Side-chain replacements in a nanobody against a TorD family chaperone

The starting design was a 114-residue nanobody, modelled against a largely helical face of a cytoplasmic TorD family chaperone from Alteromonadales.

Target: MKQINNQDMYVAALRVLHNQFYHSPTSARLKELEQSGLLDTWPTLGSARVLNQAIIEISHSLQRDELKEVEMDYYRLFVGPGPVLAYPWGSVYTERENLVCGESTWAFQKFCRAHGVDLQPEQTGPTDHFGLMLAILAALLEQGNDQGINELLQQHLMPWAPRMLELVCQHAATDHYRGFAKLTAQLLDCLVNERALLISQKVLYF

Starting nanobody: QVQLVESGGGLVQAGGSLRLSCAASGSLLSYDSVGWYRQAPGKQRELVAAIINDLFINYADSVKGRFTLSRDNAKNTVYLQMNSLKPEDTAVYYCNVKGTQSYWGQGTQVTVSS

Structure prediction before any mutation:
């Protein structure tokens, strides 16, 4: 059995996943994903069956879907205009009125300052973005900051991330985002399980 | 295939300041991480500060509040302003960029005397 606690493996995967959720797709980025061999070398985290199915889905989308279709799916899922299907901001799930930039957002900013993460909200928009949290997780893993990793997963990410990823799987129009949601869920579950973390229970409002 | 050239290292008394520069041969915007690491004799190389995905700066606990990372994209240069230097900051400082591959500069010595 391959060791699944390899820090470098998680960091590399999280950089790819950050990119998929934080940035709309471009032709250059999709070609790089197809040509780089990244999907062929994806870490064996969690269920091999689920991972293989997700990789097949993404590979099929890269070969069959036009950029515009993947881009439209990104906007439908995460941006708008109109009702967003899988809001990428934690406060939408954890705040009673589905607020962007609520009290949970401020708690996350405080967490970041405590762990040496200097956020630029004017540059990033709402700081509790799923994709941004994946990049911060990768930085904390690379740093070996176990307290920061555990707190991020337990308090700020995992209370709502499984719900967001479920909505992506449910509503994605392309296998591109459906597949990446599955890869992300497997990776996050493996980190939580390896660290024996208890996730804070929160009532979700979305 | 980016080339990284560090400058600004040297000898300084405790409490003093130094500014390190790293000039890159190409755009720094194409990398997931741009910043500085350091290695003291007999120790492992450790993060000092890095700009992550152009979205945030990650500082080591030992330097936050004292060191400031900045970048000039027009000059493809990243800077490390080091204030309130301590003897424990003595190390070789390496410029680093990370993307698909990781690239390192040659290193510049910083020595903080008591």

Numbering runs sequentially along each chain and follows no antibody scheme. The binder leaned mainly on CDR2. Its F56 sat among target V117, L119, L132, A135, I136 and A139, and its L55 lay against target Y22, T124 and L132. Binder I57 and Y59 made backbone-to-backbone hydrogen bonds with target D118 and G116, respectively, while K98 in CDR3 formed a salt bridge with target E142. Every structure and binding outcome here came from computation rather than experiment. Each mutant was built on, and compared with, the best design so far, called the reference.

Replacing F with Y at position 56 and I with N at position 57 was expected to weaken binding greatly. The mutant could not be placed reliably on the target. Tyrosine may have pushed a hydroxyl into the hydrophobic patch around binder F56, though its effect was not separated from that of the asparagine.

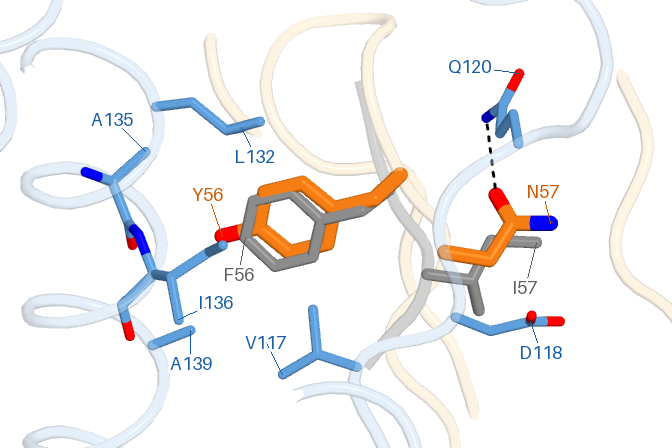
F to Y at 56 and I to N at 57, with old side chains gray, new ones orange, and target residues, including V117, D118 and I136, blue. Throughout, dashed lines are the polar contacts of just the one model drawn; the text follows the consensus of the predictions, so the two can differ.

The mutant with L to R at position 29, G to L at position 99 and T to S at position 100 should, by prediction, bind more tightly than the reference. None of the old residues had held a steady contact, nor did the new R29. In CDR3, however, L99 rested against target E32 and hydrogen-bonded through its backbone to target R15, while S100 hydrogen-bonded to E32. Binder Y37 and N53 also gained hydrogen bonds to target E142 and H18, respectively. Engaging CDR3 probably helped, and all three replacements entered the new reference.

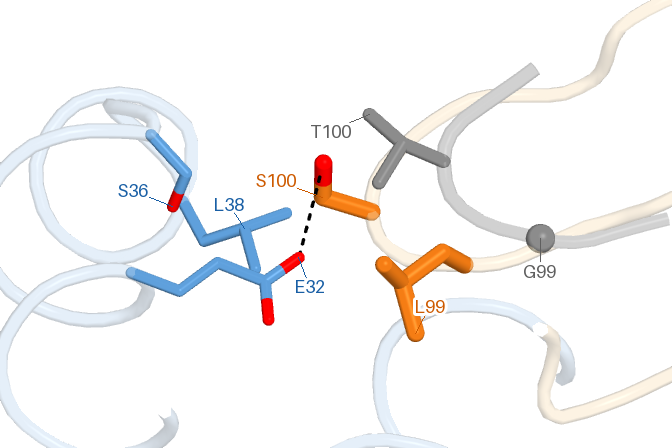
T to S at 100 and G to L at 99, with target E32, S36 and L38.

After K to R at position 98 and L to Q at position 99, the modelled interface was plausibly less stable. Binder R98 kept the salt bridge to target E142 but lay near the like charge of target R15, and binder Q99 lost leucine's contacts with target R15 and E32. Repulsion, lost packing or both could have been responsible, and the reference stood.

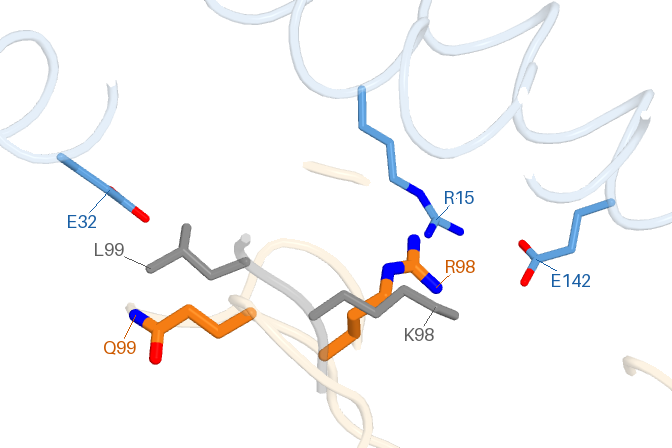
K to R at 98 and L to Q at 99, with target R15, E32 and E142.

N to L at position 53 with L to G at position 99 sharply weakened predicted binding. No dependable binding arrangement emerged. The pair removed both the asparagine that bonded to target H18 and the leucine that touched target E32, so either loss might have mattered.

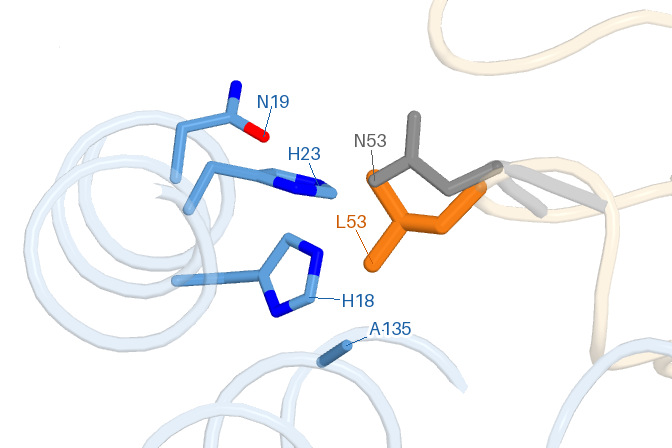
N to L at 53, laid onto the earlier design's pose, with target H18, N19, H23 and A135.

Given N to L at position 53 alone, the mutant was expected to fall far short of the reference in binding. Its placement was again uncertain. This replacement was therefore enough to do harm in this background, perhaps because the design relied on the hydrogen bond to target H18, which a leucine side chain cannot make.

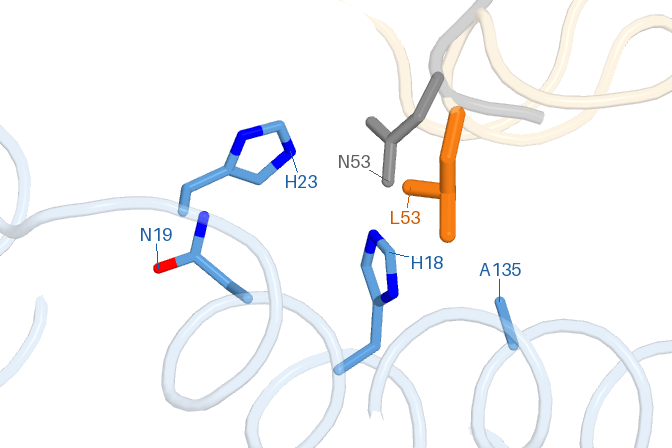
N to L at 53, with target H18, N19, H23 and A135.

S to T at position 33, in CDR1, was expected to weaken binding severely. The serine had made no lasting contact, and the mutant found no convincing fit. The contacts did not explain why one added methyl group cost so much.

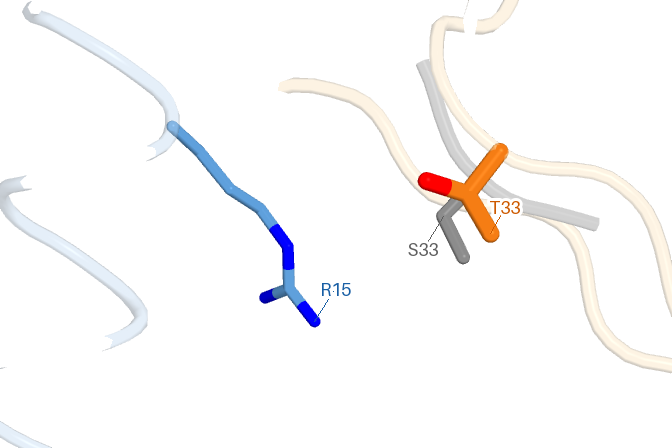
S to T at 33, with target R15.

The mutant with D to T at position 54 was predicted to bind far less tightly than the reference. The aspartate had only grazed target Q120, E122 and Q123, whereas threonine settled against E122. That closer contact left the loss unexplained, although the aspartate may have helped to shape the CDR2 turn.

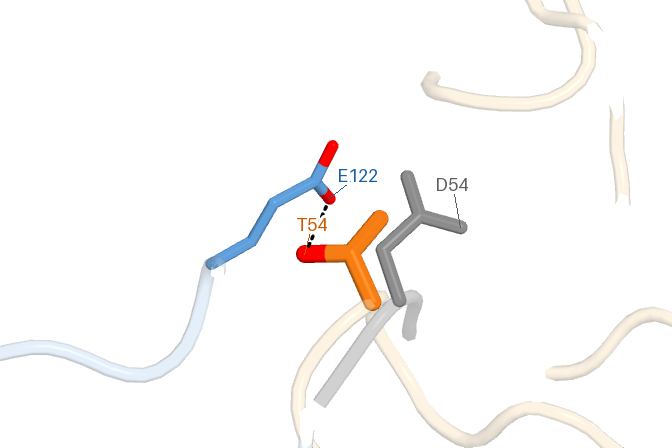
D to T at 54, with target E122.

After S to M at position 100, the computed interface was plausibly far less stable. Serine had hydrogen-bonded to target E32, and the methionine mutant had no well-defined position on the target. A long, nonpolar side chain was presumably a poor substitute for a small hydroxyl beside a carboxylate.

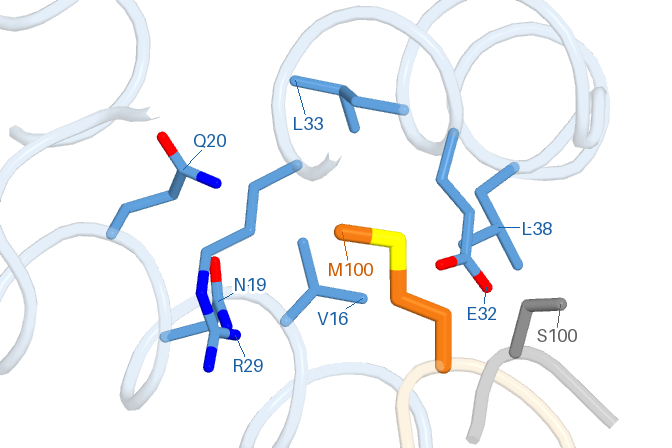
S to M at 100, with target residues including V16, N19, E32 and L33.

Y to F at position 31 with N to L at position 58 improved predicted binding. Neither aromatic residue at 31 touched the target steadily. Binder N58 had hydrogen-bonded to target Q143 and the backbone of A139, whereas L58 simply packed against both. The bond from binder Y37 to target E142 also disappeared. Leucine may have extended the hydrophobic contact beside binder F56, but its share was not isolated. Both replacements were carried forward.

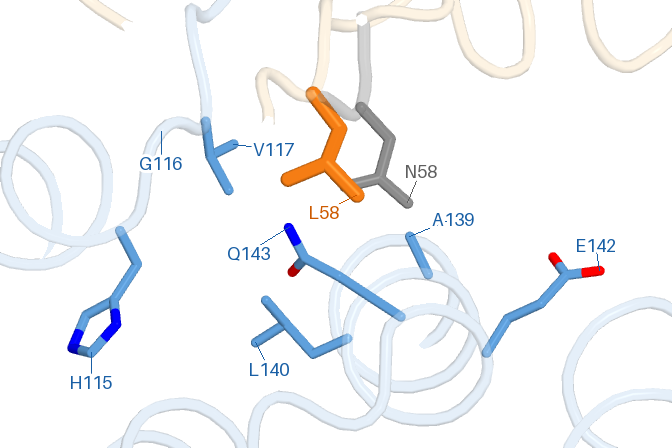
N to L at 58, with target residues including V117, A139, L140 and Q143.

Given F to Y at position 56 and I to R at position 57, the mutant was expected to fall far below the reference in binding. No trustworthy complex was obtained. Both mutants carrying Y56 had now fared badly, suggesting that the nonpolar patch around target L119 and I136 disfavored a hydroxyl, though both had also lost binder I57.

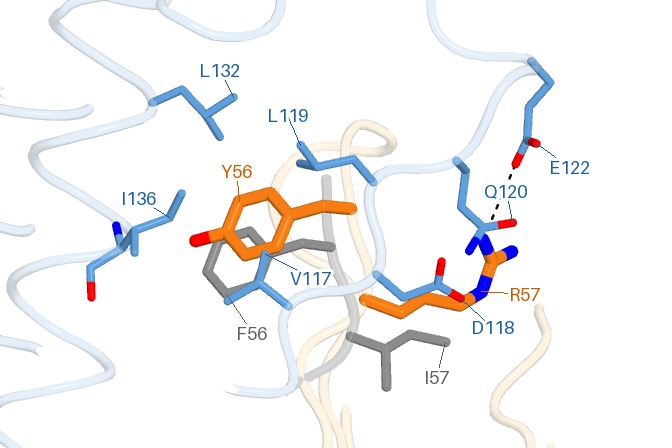
F to Y at 56 and I to R at 57, with target residues including D118, L119 and I136.

N to L at position 53, now made in the reference carrying F31 and L58, was expected to improve binding. Leucine traded the hydrogen bond to target H18 for packing against H18 and R15. Binder D32 gained a salt bridge to target R15, and binder K98 no longer sat near that like charge. The replacement was kept, although it had been very damaging earlier. Perhaps the changes at 31 and 58 had altered how the nanobody sat, making the hydrogen bond dispensable.

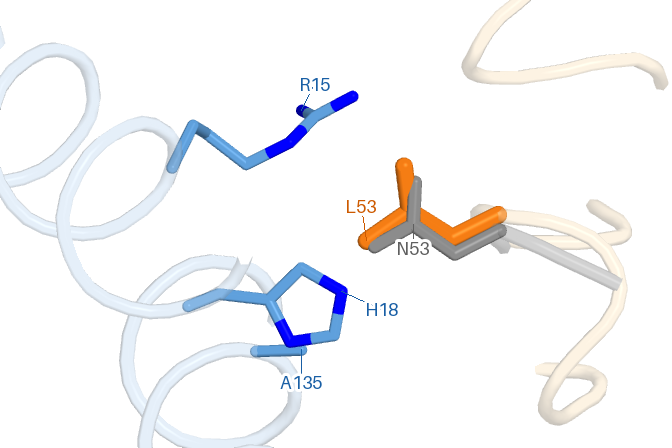
N to L at 53, with target R15, H18 and A135.

The mutant with I to V at position 57 should, by prediction, bind about as well as the reference. Both residues made the same backbone hydrogen bond with target D118, and valine, also branched at its beta carbon, probably preserved the local strand shape. The reference retained isoleucine.

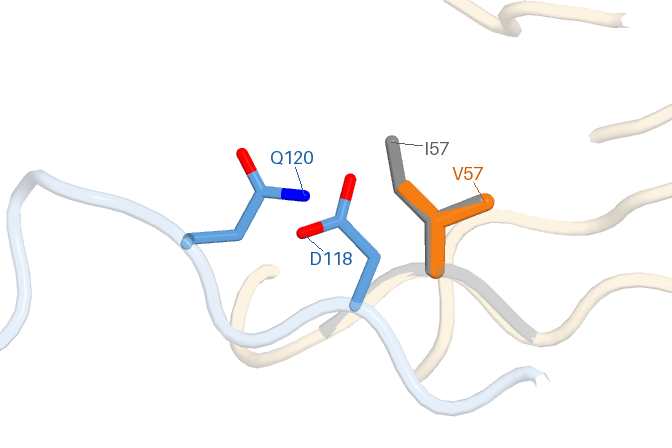
I to V at 57, with target D118 and Q120.

After F to Y at position 31, D to N at position 54 and L to G at position 99, the modelled interface was plausibly about as stable as before. Binder positions 31 and 99 had no persistent contact before or after, as L99 had already lost its earlier ones. Binder N54, similar in shape to aspartate, still only brushed the target around Q120. The salt bridge from binder D32 to target R15 vanished without evident net cost. These replacements were not adopted.

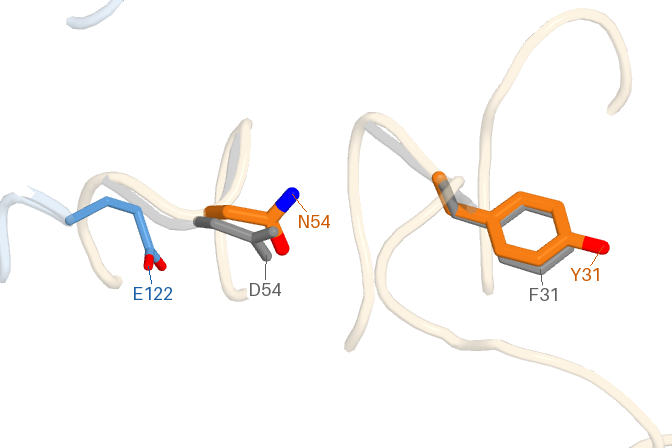
D to N at 54 and F to Y at 31, with target E122.

I to L at position 57 with L to T at position 58 greatly weakened predicted binding. The mutant's orientation on the target was unresolved. Losing beta branching at 57 may have disturbed the backbone pairing with target D118, or the shorter threonine may have covered target A139 and Q143 poorly.

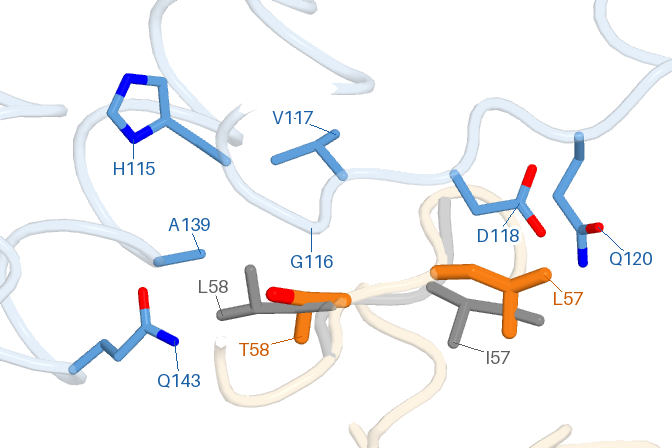
L to T at 58 and I to L at 57, laid onto the earlier design's pose, with target residues including D118, A139 and Q143.

Given Y to P at position 59, the mutant was expected to trail the reference in binding by a wide margin. Tyrosine had lain against target D118 and paired with the backbone of target G116, while the mutant had no reliable placement. Proline lacks an amide hydrogen and restricts the backbone, so it likely disrupted that pairing.

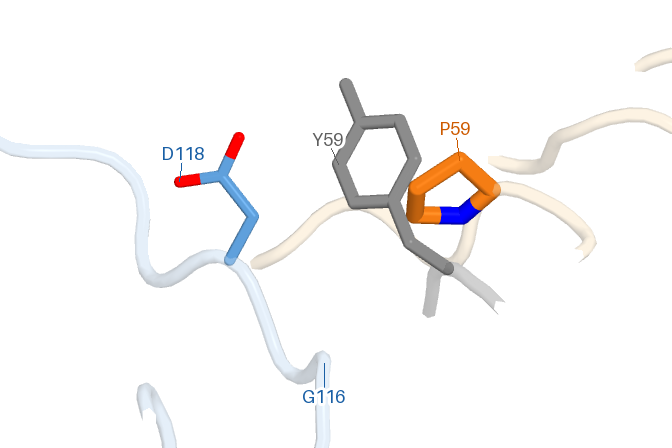
Y to P at 59, with target G116 and D118.

L to S at both positions 53 and 58 was expected to weaken binding greatly. Binder S53 merely skimmed target H18, S58 exchanged packing for a hydrogen bond to target Q143, and binder D32 lost its salt bridge. Binder Y37 and Y59 gained hydrogen bonds to target E142 and Q143, but these apparently could not make up for the leucines' nonpolar bulk.

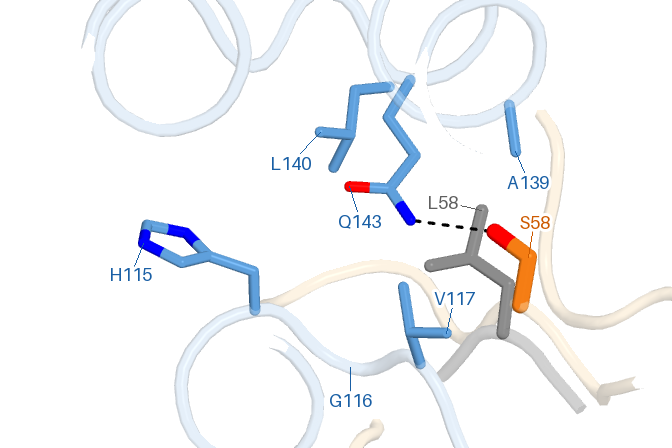
L to S at 58, with target residues including V117, A139 and Q143.

The best design overall combined L to R at position 29, Y to F at 31, N to L at 53, N to L at 58, G to L at 99 and T to S at 100. Its interface was modelled with confidence, and it was predicted to bind far better than the start.

Final nanobody: QVQLVESGGGLVQAGGSLRLSCAASGSLRSFDSVGWYRQAPGKQRELVAAIILDLFILYADSVKGRFTLSRDNAKNTVYLQMNSLKPEDTAVYYCNVKLSQSYWGQGTQVTVSS

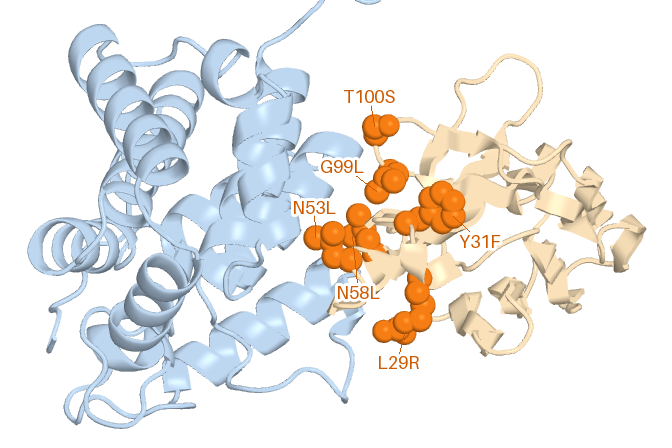
The whole final complex, with the target pale blue, the binder pale orange, and side chains that differ from the start as orange spheres.

For this target, the predictions favored a hydrophobic CDR2 held in register by backbone hydrogen bonds. Binder F56 occupied the nonpolar patch, flanked by L55 against target Y22 and L132 and by L58 against target A139 and Q143. Leucine at binder position 53 was favored only once F31 and L58 were present. The backbone pairing was served by isoleucine or valine at 57 and tyrosine at 59. Around this core, binder K98 and D32 met opposite charges at target E142 and R15, and framework K64 bonded to the backbone of target A114.

The predictions argued against proline at binder position 59, threonine at 33 or 54, and methionine at 100. Less directly, because they were tried only in combination, they disfavored tyrosine at 56, asparagine, arginine or leucine at 57, arginine at 98 with glutamine at 99, and small polar side chains in place of the leucines at 53 and 58.